Minibinder design against a CheX-like protein from Desulfobulbaceae

Target, a chemotaxis phosphatase CheX-like domain-containing protein (possibly a single domain of it): MDEQFRQMIYDTFSEVFETMFFTFLEPIDELPGAAAFSGDDDYIQANIAYHGPESGSFTLCLPRRLARNITMNFLGVDEGEVSEAQMLDTAKETANMAVGSLLGRVDPGGEARLHIPEAHLLDEFSVRELLEQPGVLLFNTDFGSLWVVFSK

Starting binder, 90 residues: MEEFEDMSLEEFEEKLEKFYERRVTLAIKRKEEGYPISKESLRENFEYLLGILVDYLKKNKGDVSDEEVEELREDFIEDFFEFIDEYYSD

Predicted structure:
């Protein structure tokens, strides 16, 4: 993944999370070792692909705490009212907005087409496997770590 | 289950009001910190994001009519644009 595209992902995703959910994303350039991450909450995984002049896909892995917070901010519900179905729906919309905004910057002709996002609850995931992905990006948030994987 | 819950007009309006307040707070904060979002971007983003929120909430609008929902959407857009013109101007 080239440096300019990686920076555009950082800038775009930070803007989306800040403007939608008042959640600041701190990009982490030097990935820590797997031992820096202890057992966390369950994760929600959202997937979205696109086709066009260039094709690719994004996976966003959100810890449950982050997914709950963005759901509260987007839907205007209290913490006790947040359901798993709402978190999955919000994760899909987040993926759609973040990647759609990115494509708006990199494909001004509007030739790329987004596919329908998917999301599911992920009880266990391997930090070690994620850290080994060549297209992985990591962001710190007040609600845990956001993982983003780009694949071409 | 949430798909069986109906939303009153007041509940619908309350969720849109929370969204509006968060957007106003963000715009003011960015301006005060010296990193203002342009007025054009603020207007466009507000319309876009509000549209997504309204579409999402419509799944549970219950007895709220489509006309009532559109009226609220238009009211919040007008209020936000007025905020931009009066309070966010250079």
């Amino acid at each position: 993944m080239d440096e300019q595209f990686r920076q555009m992902i950082y800038d775009t995703f930070s803007e989306v999370f800040e403007t939608m959910f008042f959640t600041f994303l701190e990009p982490i350039d030097e990935l820590p070792g797997a031992a820096a991450f202890s057992g966390d909450d369950d994760y929600i995984q959202a997937n979205i692909a696109y086709h066009g002049p260039e094709s690719g896909s994004f996976t966003l892995c959100l810890p449950r705490r982050l997914a709950r917070n963005i759901t509260m901010n987007f839907l205007g519900v209290d913490e006790g009212e947040v359901s798993e179905a709402q978190m999955l729906d919000t994760a899909k919309e987040t993926a759609n907005m973040a990647v759609g905004s990115l494509l708006g910057r990199v494909d001004p002709g509007g030739e790329a087409r987004l596919h329908i996002p998917e999301a599911h609850l992920l009880d266990e995931f391997s930090v070690r496997e994620l850290l080994e992905q060549p297209g992985v990006l990591l962001f710190n948030t007040d609600f845990g770590s956001l993982w983003v994987v780009f694949s071409k | 289950m949430e798909e069986f819950e109906d939303m009153s007009l007041e509940e619908f309006e309350e969720k849109l009001e929370k969204f509006y307040e968060r957007r106003v707070t963000l715009a003011i904060k960015r301006k005060e910190e010296g990193y203002p979002i342009s007025k054009e971007s603020l207007r466009e983003n507000f319309e876009y994001l509000l549209g997504i929120l309204v579409d999402y909430l419509k799944k549970n609008k219950g007895d709220v009519s489509d006309e009532e929902v559109e009226e609220l959407r238009e009211d919040f857009i007008e209020d936000f644009f007025e905020f931009i013109d009066e309070y966010y101007s250079d």

The site combined a hydrophobic patch on the target's helices (Met20, Phe74, Leu75 and Met97) with the loop residue Phe22 and polar neighbors such as Glu18, Thr19, Asn73 and Glu93. The starting binder laid Tyr48, Leu49, Ile52, Leu53 and Tyr56 of its second helix over the patch. From its first helix, Arg22 met target Asn73, Arg23 and Leu26 met target Thr19, and Arg30 paired with target Glu18.

All structures and changes in binding described here were predicted, and none was measured. Each variant was built from the incumbent, the best design up to that point, and compared with it. All mutations were in the binder.

Variant 1. Lys18 to Met and Arg22 to Val were made together in the first helix. Lys18 had only grazed target Gly76 and Asp78, while Arg22 had rested against target Asn73. Predicted affinity decreased sharply, and the starting design remained the incumbent. The model found no dependable placement for the variant. Replacing long, positive side chains with hydrophobic ones may have suited this polar edge poorly, but the effects of the two mutations could not be separated.

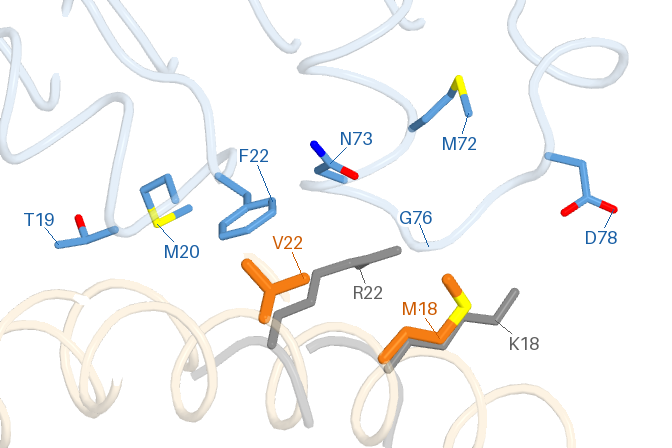
Arg22 to Val and Lys18 to Met near target Met72, Asn73, Gly76 and Asp78, with old side chains in gray, new ones in orange and target residues in blue. In every panel, a dashed line is a polar contact in that particular model; the text follows the consensus of the predictions, so the two can differ.

Variant 2. This variant combined Leu26 to Glu, Tyr35 to Arg and Phe76 to Val. Leu26 had touched target Thr19 and Phe22, whereas Tyr35, in a loop, and Phe76, in the third helix, had no lasting contact with the target. The calculation favored the variant, which became the incumbent with all three mutations. Glu26 still lay against target Phe22, Arg35 formed a salt bridge with target Glu18, and Val76 stayed out of the interface. The new charge pair was a plausible contributor, although no mutation was tested alone.

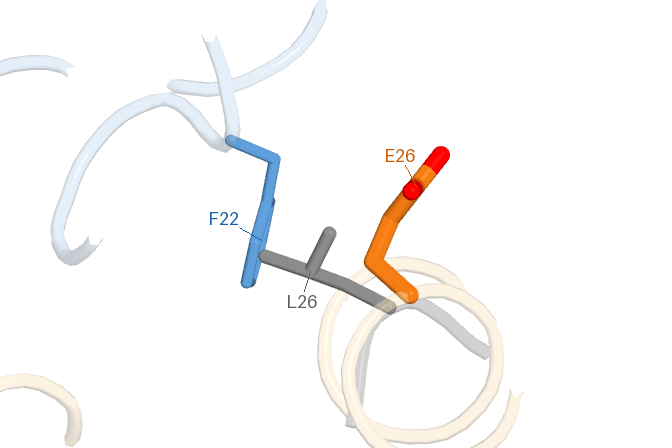
Leu26 to Glu beside target Phe22, with the old binder superimposed on the new pose.

Variant 3. Arg22, which leaned on target Asn73, was mutated to Ser. The result was expected to be a weaker binder and was not kept. No reliable bound structure emerged. Serine is polar but short, so the position probably needed more of arginine than its polarity, such as its reach or charge.

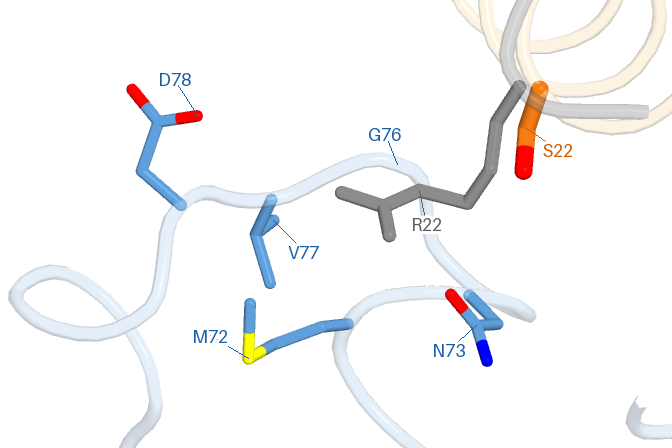
Arg22 to Ser near target Met72, Asn73, Gly76 and Asp78.

Variant 4. Met1 to Phe was paired with Leu49 to Ala. Met1 had been clear of the target, while Leu49, in the second helix, had sat against target Met20, Phe74 and Met97. Predicted affinity increased, and both mutations were carried forward. Phe1 made no persistent contact, and Ala49 touched only target Phe74. Elsewhere, binder Lys18 gained a salt bridge with target Glu81 and binder Phe19 settled against target Leu75 and Gly76, while binder Arg23 lost its hydrogen bond to the backbone of target Thr19. A smaller residue at 49 may have let the helices seat differently, though a contribution from Phe1 could not be excluded.

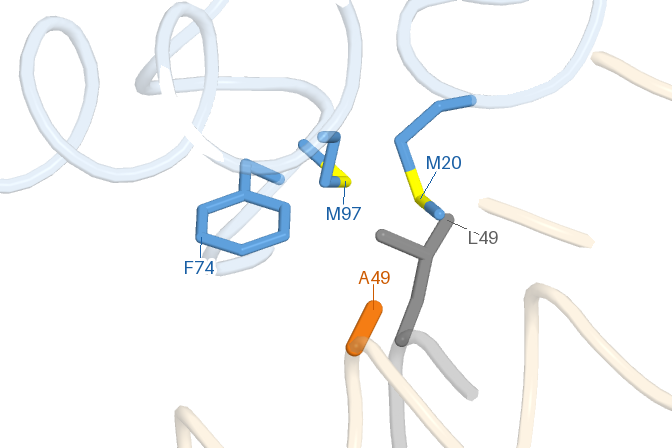
Leu49 to Ala beside target Met20, Phe74 and Met97.

Variant 5. Leu53 to His altered a second-helix residue that by then only brushed target Leu75. By the model, this variant was far less likely to bind, so Leu53 stayed. His53 lay against target Leu75 and hydrogen-bonded to its backbone. However, binder Arg30 and Asn45 lost their hydrogen bonds to the backbones of target Glu18 and Thr19, respectively, and binder Tyr48 came away from target Phe74. The polar ring may have fitted poorly at this hydrophobic edge, at a cost that its own hydrogen bond did not repay.

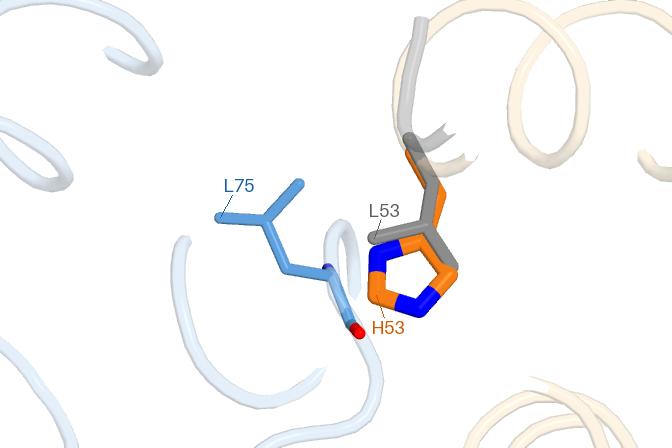
Leu53 to His beside target Leu75.

Variant 6. Arg23 to Gln changed a first-helix residue that had hydrogen-bonded to the backbones of target Met20 and Asn73 and lain against target Phe22. The calculation strongly disfavored it, and the incumbent stood. The variant could not be placed on the target with confidence. Arginine's guanidinium group can donate hydrogen bonds to separate backbone carbonyls at once, an arrangement that the shorter, neutral glutamine probably could not reproduce.

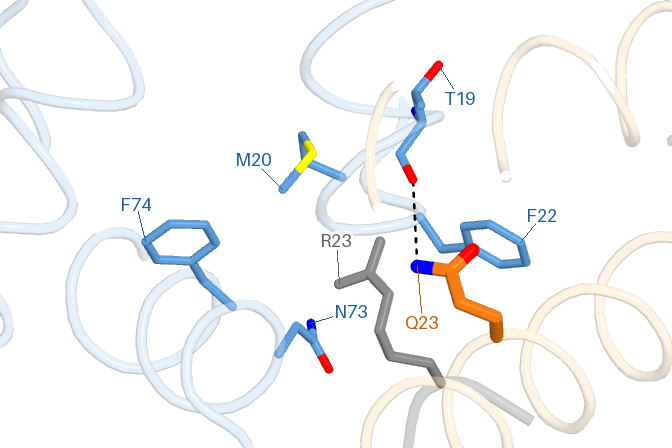
Arg23 to Gln among target Thr19, Met20, Phe22, Asn73 and Phe74.

Variant 7. Ile37 to Leu was made in the loop between the first two helices, where Ile37 had touched target Thr19 and Phe22. The modelled variant scored below the incumbent and was dropped. Leu37 held no contact, and the whole binder shifted. Binder Phe19 left target Leu75 and Gly76, and binder Arg23 traded the backbone of target Met20 for that of Thr19. Binder Lys18 and Asn45 picked up contacts with target Gly76 and Thr19, respectively. Since isoleucine and leucine are the same size, branching near the backbone probably mattered to the fit of this loop.

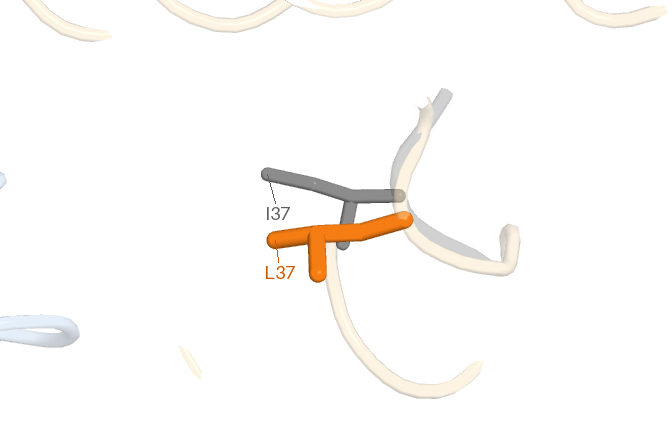
Ile37 to Leu, with the old binder superimposed on the new pose and no target residue near enough to be drawn.

Variant 8. Arg22 to Glu, Arg35 to Phe and Tyr48 to Asn were introduced at once. Arg22 had run along target Met72, Asn73 and Gly76, hydrogen-bonding to Asn73, and Arg35 had paired with target Glu18. Tyr48 had covered target Phe74 and Met97 and hydrogen-bonded to target Glu93. This was expected to be a much weaker binder, and none of the mutations was kept. The model settled on no clear binding mode. Each mutation removed chemistry that had been in use at the interface, so any of them could have contributed.

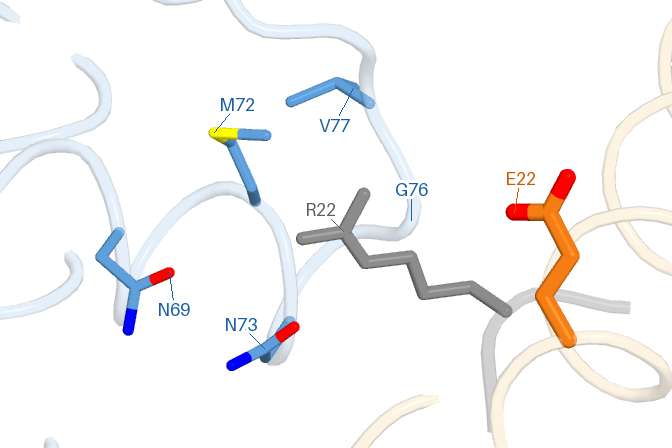
Arg22 to Glu near target Asn69, Met72, Asn73 and Gly76, with the variant superimposed on the earlier design's pose.

Variant 9. Arg22 to Glu was made alone, at the residue that lay along target Met72, Asn73 and Gly76. Predicted affinity decreased steeply, leaving the incumbent in place. The bound structure was again uncertain. This mutation was therefore enough for a large predicted loss, and the roles of Phe35 and Asn48 in variant 8 remained unknown. Glutamate has less reach than arginine and may have been repelled by nearby target Asp78. Together with the serine result, this suggested a need for a long, positive side chain.

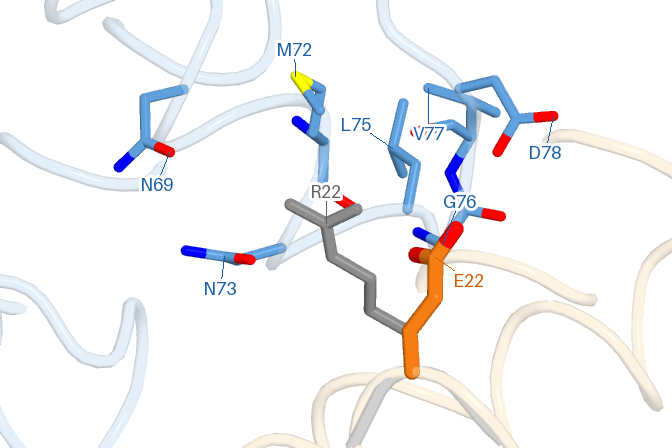
Arg22 to Glu near target Met72, Asn73, Gly76 and Asp78, with the variant overlaid on the earlier design's pose.

Variant 10. Binder Phe19, which rested on target Leu75 and Gly76 from the first helix, was mutated to Leu. The model judged the variant more likely to bind, and it became the incumbent. Leu19 touched the same target residues, so the contacts alone did not explain the gain. A smaller, more flexible hydrophobic side chain may have fitted this surface more easily than a rigid ring.

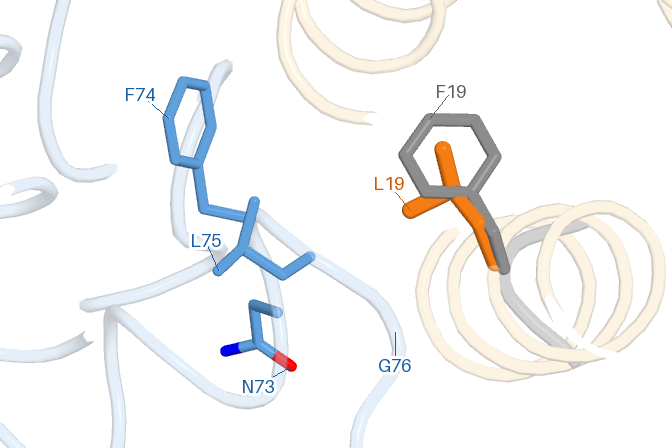
Phe19 to Leu beside target Asn73, Phe74, Leu75 and Gly76.

Variant 11. Leu19 to Phe, a reversion, was combined with Asn45 to Tyr in the second helix. Leu19 had touched target Leu75 and Gly76. Asn45 had hydrogen-bonded to both the backbone and side chain of target Thr19 and lain against target Met20. In the calculation the pair scored far below the incumbent and was discarded. Phe19 only skimmed target Asn73 and Phe74, and Tyr45 touched target Glu15, Thr19 and Met20 without the former hydrogen bonds. Some contacts appeared elsewhere, but binder Arg23 lost the backbone of target Asn73, Arg30 lost that of target Glu18, and Ile37 left target Phe22. Variant 10 had already shown a predicted preference for Leu19, and the bulky tyrosine probably added to the loss.

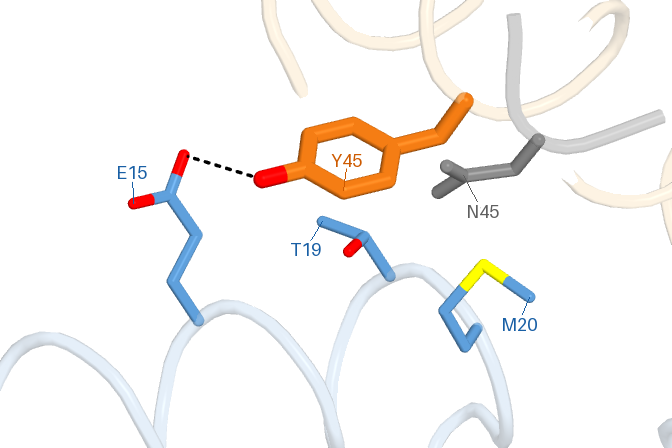
Asn45 to Tyr beside target Glu15, Thr19 and Met20.

Variant 12. Arg30 to Ala shortened a first-helix side chain that had formed a salt bridge with target Glu18 and a hydrogen bond to its backbone. The variant was expected to be a stronger binder and took over as the incumbent. Ala30 had no lasting contact with the target, so the contacts gave no reason for the improvement. Salt bridges near solvent often contribute little once desolvation and lost flexibility are paid for, and alanine may also have steadied the helix.

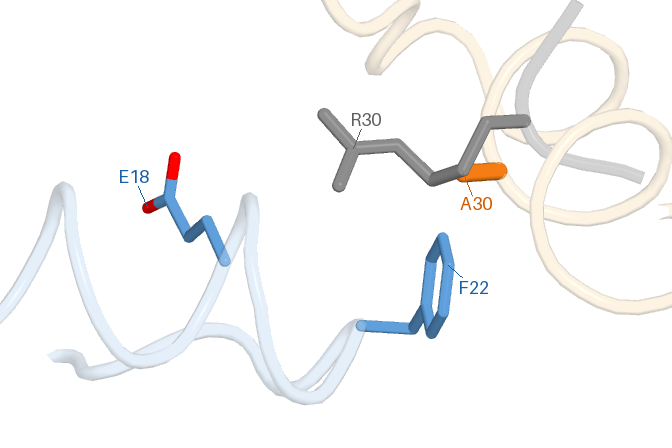
Arg30 to Ala near target Glu18 and Phe22.

Variant 13. Arg23 to Gln was combined with Glu40 to Lys. Arg23 had linked the backbones of target Met20 and Asn73 and touched target Phe22, while Glu40, in the second helix, had been out of contact. The calculation disfavored the combination, and it was not retained. Gln23 kept the contact with target Phe22 but made none of the backbone hydrogen bonds. Lys40 stayed off the target, and binder Leu42 came to touch target Phe22. The missing hydrogen bonds were the likeliest cause, in line with variant 6.

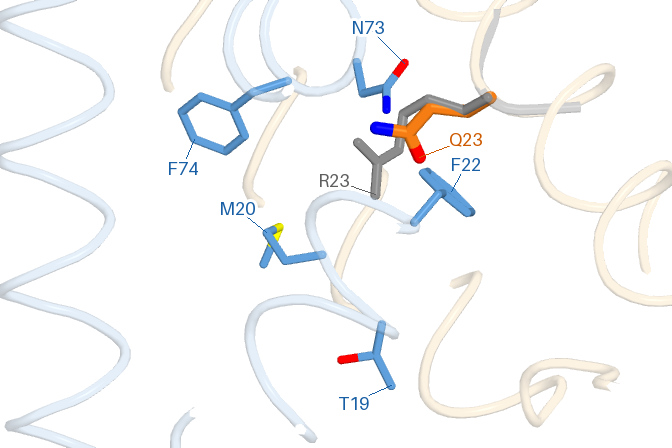
Arg23 to Gln near target Met20, Phe22, Asn73 and Phe74.

Variant 14. Glu3 to Asp, Leu53 to His and Asp55 to Asn were made together. Of the original residues, only Leu53 had reached the target, with a light touch on Leu75. The variant was less likely to bind, by the model, and the incumbent was unchanged. His53 lay against target Leu75, this time without a hydrogen bond, while Asp3 and Asn55 made no regular contact. Variant 5 made histidine the main suspect, although the loss here was smaller and both the background and the accompanying mutations differed.

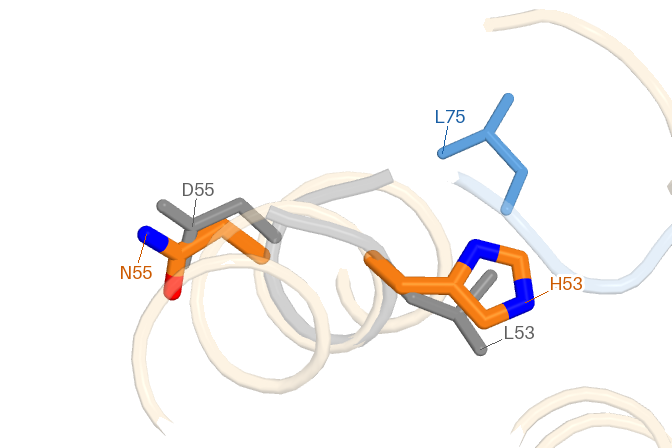
Leu53 to His and Asp55 to Asn, shown with target Leu75.

Variant 15. Arg23 to Gln was made alone in the current incumbent, where the arginine still bonded to the backbones of target Met20 and Asn73 and touched target Phe22. Predicted affinity decreased greatly, and Arg23 was retained. Gln23 touched only target Phe22. New contacts from binder Leu42 to target Phe22 and from binder Asn45 to target Thr19 apparently did not make up for the lost hydrogen bonds. The milder result of variant 13 suggested that Lys40 had offset some of the loss, perhaps through its charge, though no direct contact accounted for this.

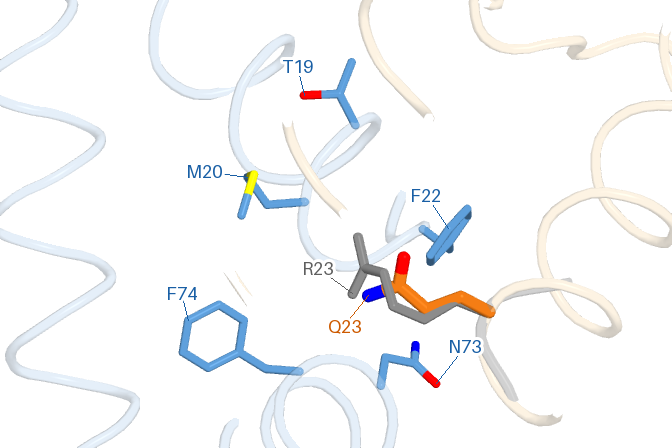
Arg23 to Gln with target Thr19, Met20, Phe22 and Asn73 around it.

Variant 16. Ser41, a second-helix residue in contact with target Thr19, was mutated to Val. Predicted affinity was essentially unchanged, and the incumbent kept its serine. Val41 touched the same threonine. The position appeared to accept a small side chain whether polar or hydrophobic.

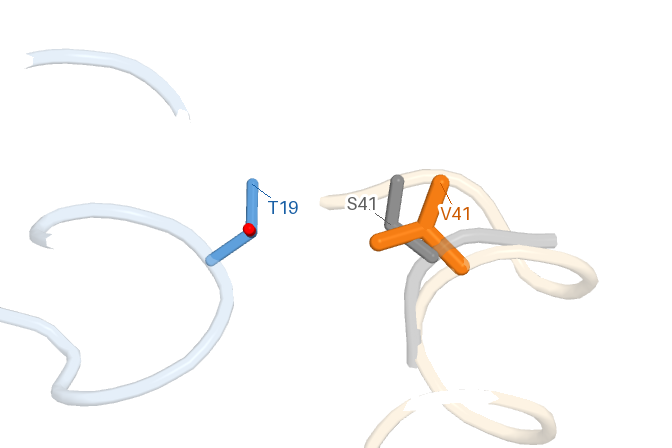
Ser41 to Val beside target Thr19.

Variant 17. Glu2 to Pro, near the N-terminus, was paired with Phe81 to Asn in the third helix. Neither original residue had been in sustained contact with the target. The variant scored below the incumbent in the model and was set aside. Both new residues also stayed off the target, and binder Leu42 gained a contact with target Phe22, which did not explain the decline. Replacing a large hydrophobic residue with asparagine may have loosened the binder's own fold, but this was not tested separately.

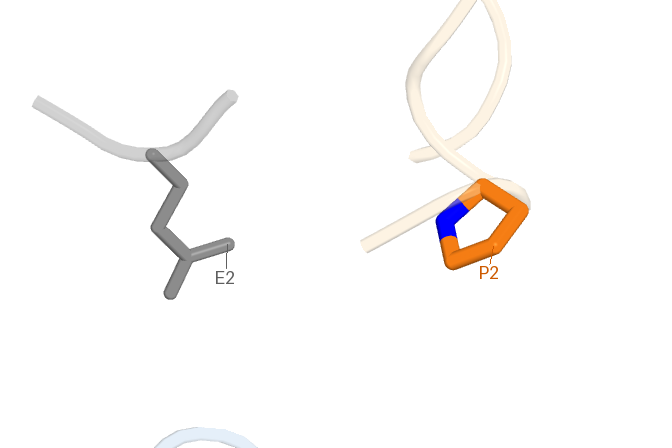
Glu2 to Pro, with the old binder overlaid on the new pose and no target residue within drawing range.

The best design overall was variant 12. It carried Met1 to Phe, Phe19 to Leu, Leu26 to Glu, Arg30 to Ala, Tyr35 to Arg, Leu49 to Ala and Phe76 to Val. It was expected to be a much stronger binder than the starting design, and its interface was modelled with confidence.

Final binder: FEEFEDMSLEEFEEKLEKLYERRVTEAIKAKEEGRPISKESLRENFEYALGILVDYLKKNKGDVSDEEVEELREDVIEDFFEFIDEYYSD

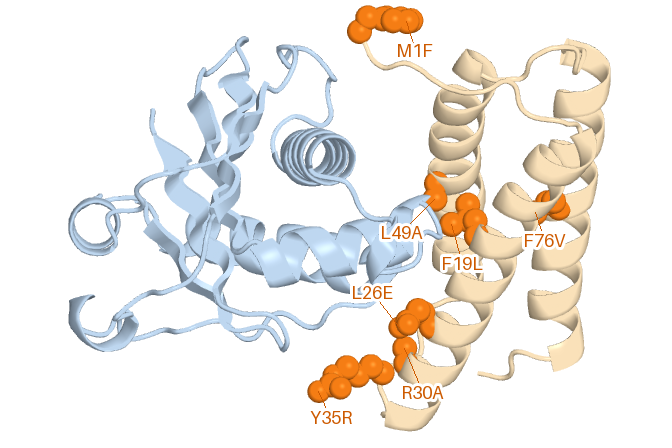
The whole final complex, with the target in pale blue, the binder in pale orange and the side chains that differ from the start as orange spheres.

The predictions favored a binder with arginines at positions 22 and 23. Arg22 lay along target Met72, Asn73 and Gly76 and hydrogen-bonded to Asn73, while Arg23 bridged the backbones of target Met20 and Asn73. Every replacement tried at either position was disfavored. Further polar contacts came from binder Lys18, paired with target Asp78 and Glu81, and binder Asn45, hydrogen-bonded to target Thr19, though neither was mutated alone.

On the hydrophobic surface, the calculation favored fit over bulk. Binder Leu19 was preferred to phenylalanine against target Leu75 and Gly76, and Ile37 to leucine against target Thr19 and Phe22. Binder Tyr48 covered target Met20, Phe74 and Met97 while hydrogen-bonding to target Glu93, and binder Ala49 and Ile52 also met target Phe74. A salt bridge to target Glu18 appeared dispensable: alanine was favored at binder position 30, and binder Arg35 ended up against target Phe24. Position 41 tolerated serine or valine. The predictions argued against shortening or neutralizing Arg22 or Arg23, against histidine at 53 and, less certainly, against tyrosine at 45 or a polar residue at 81.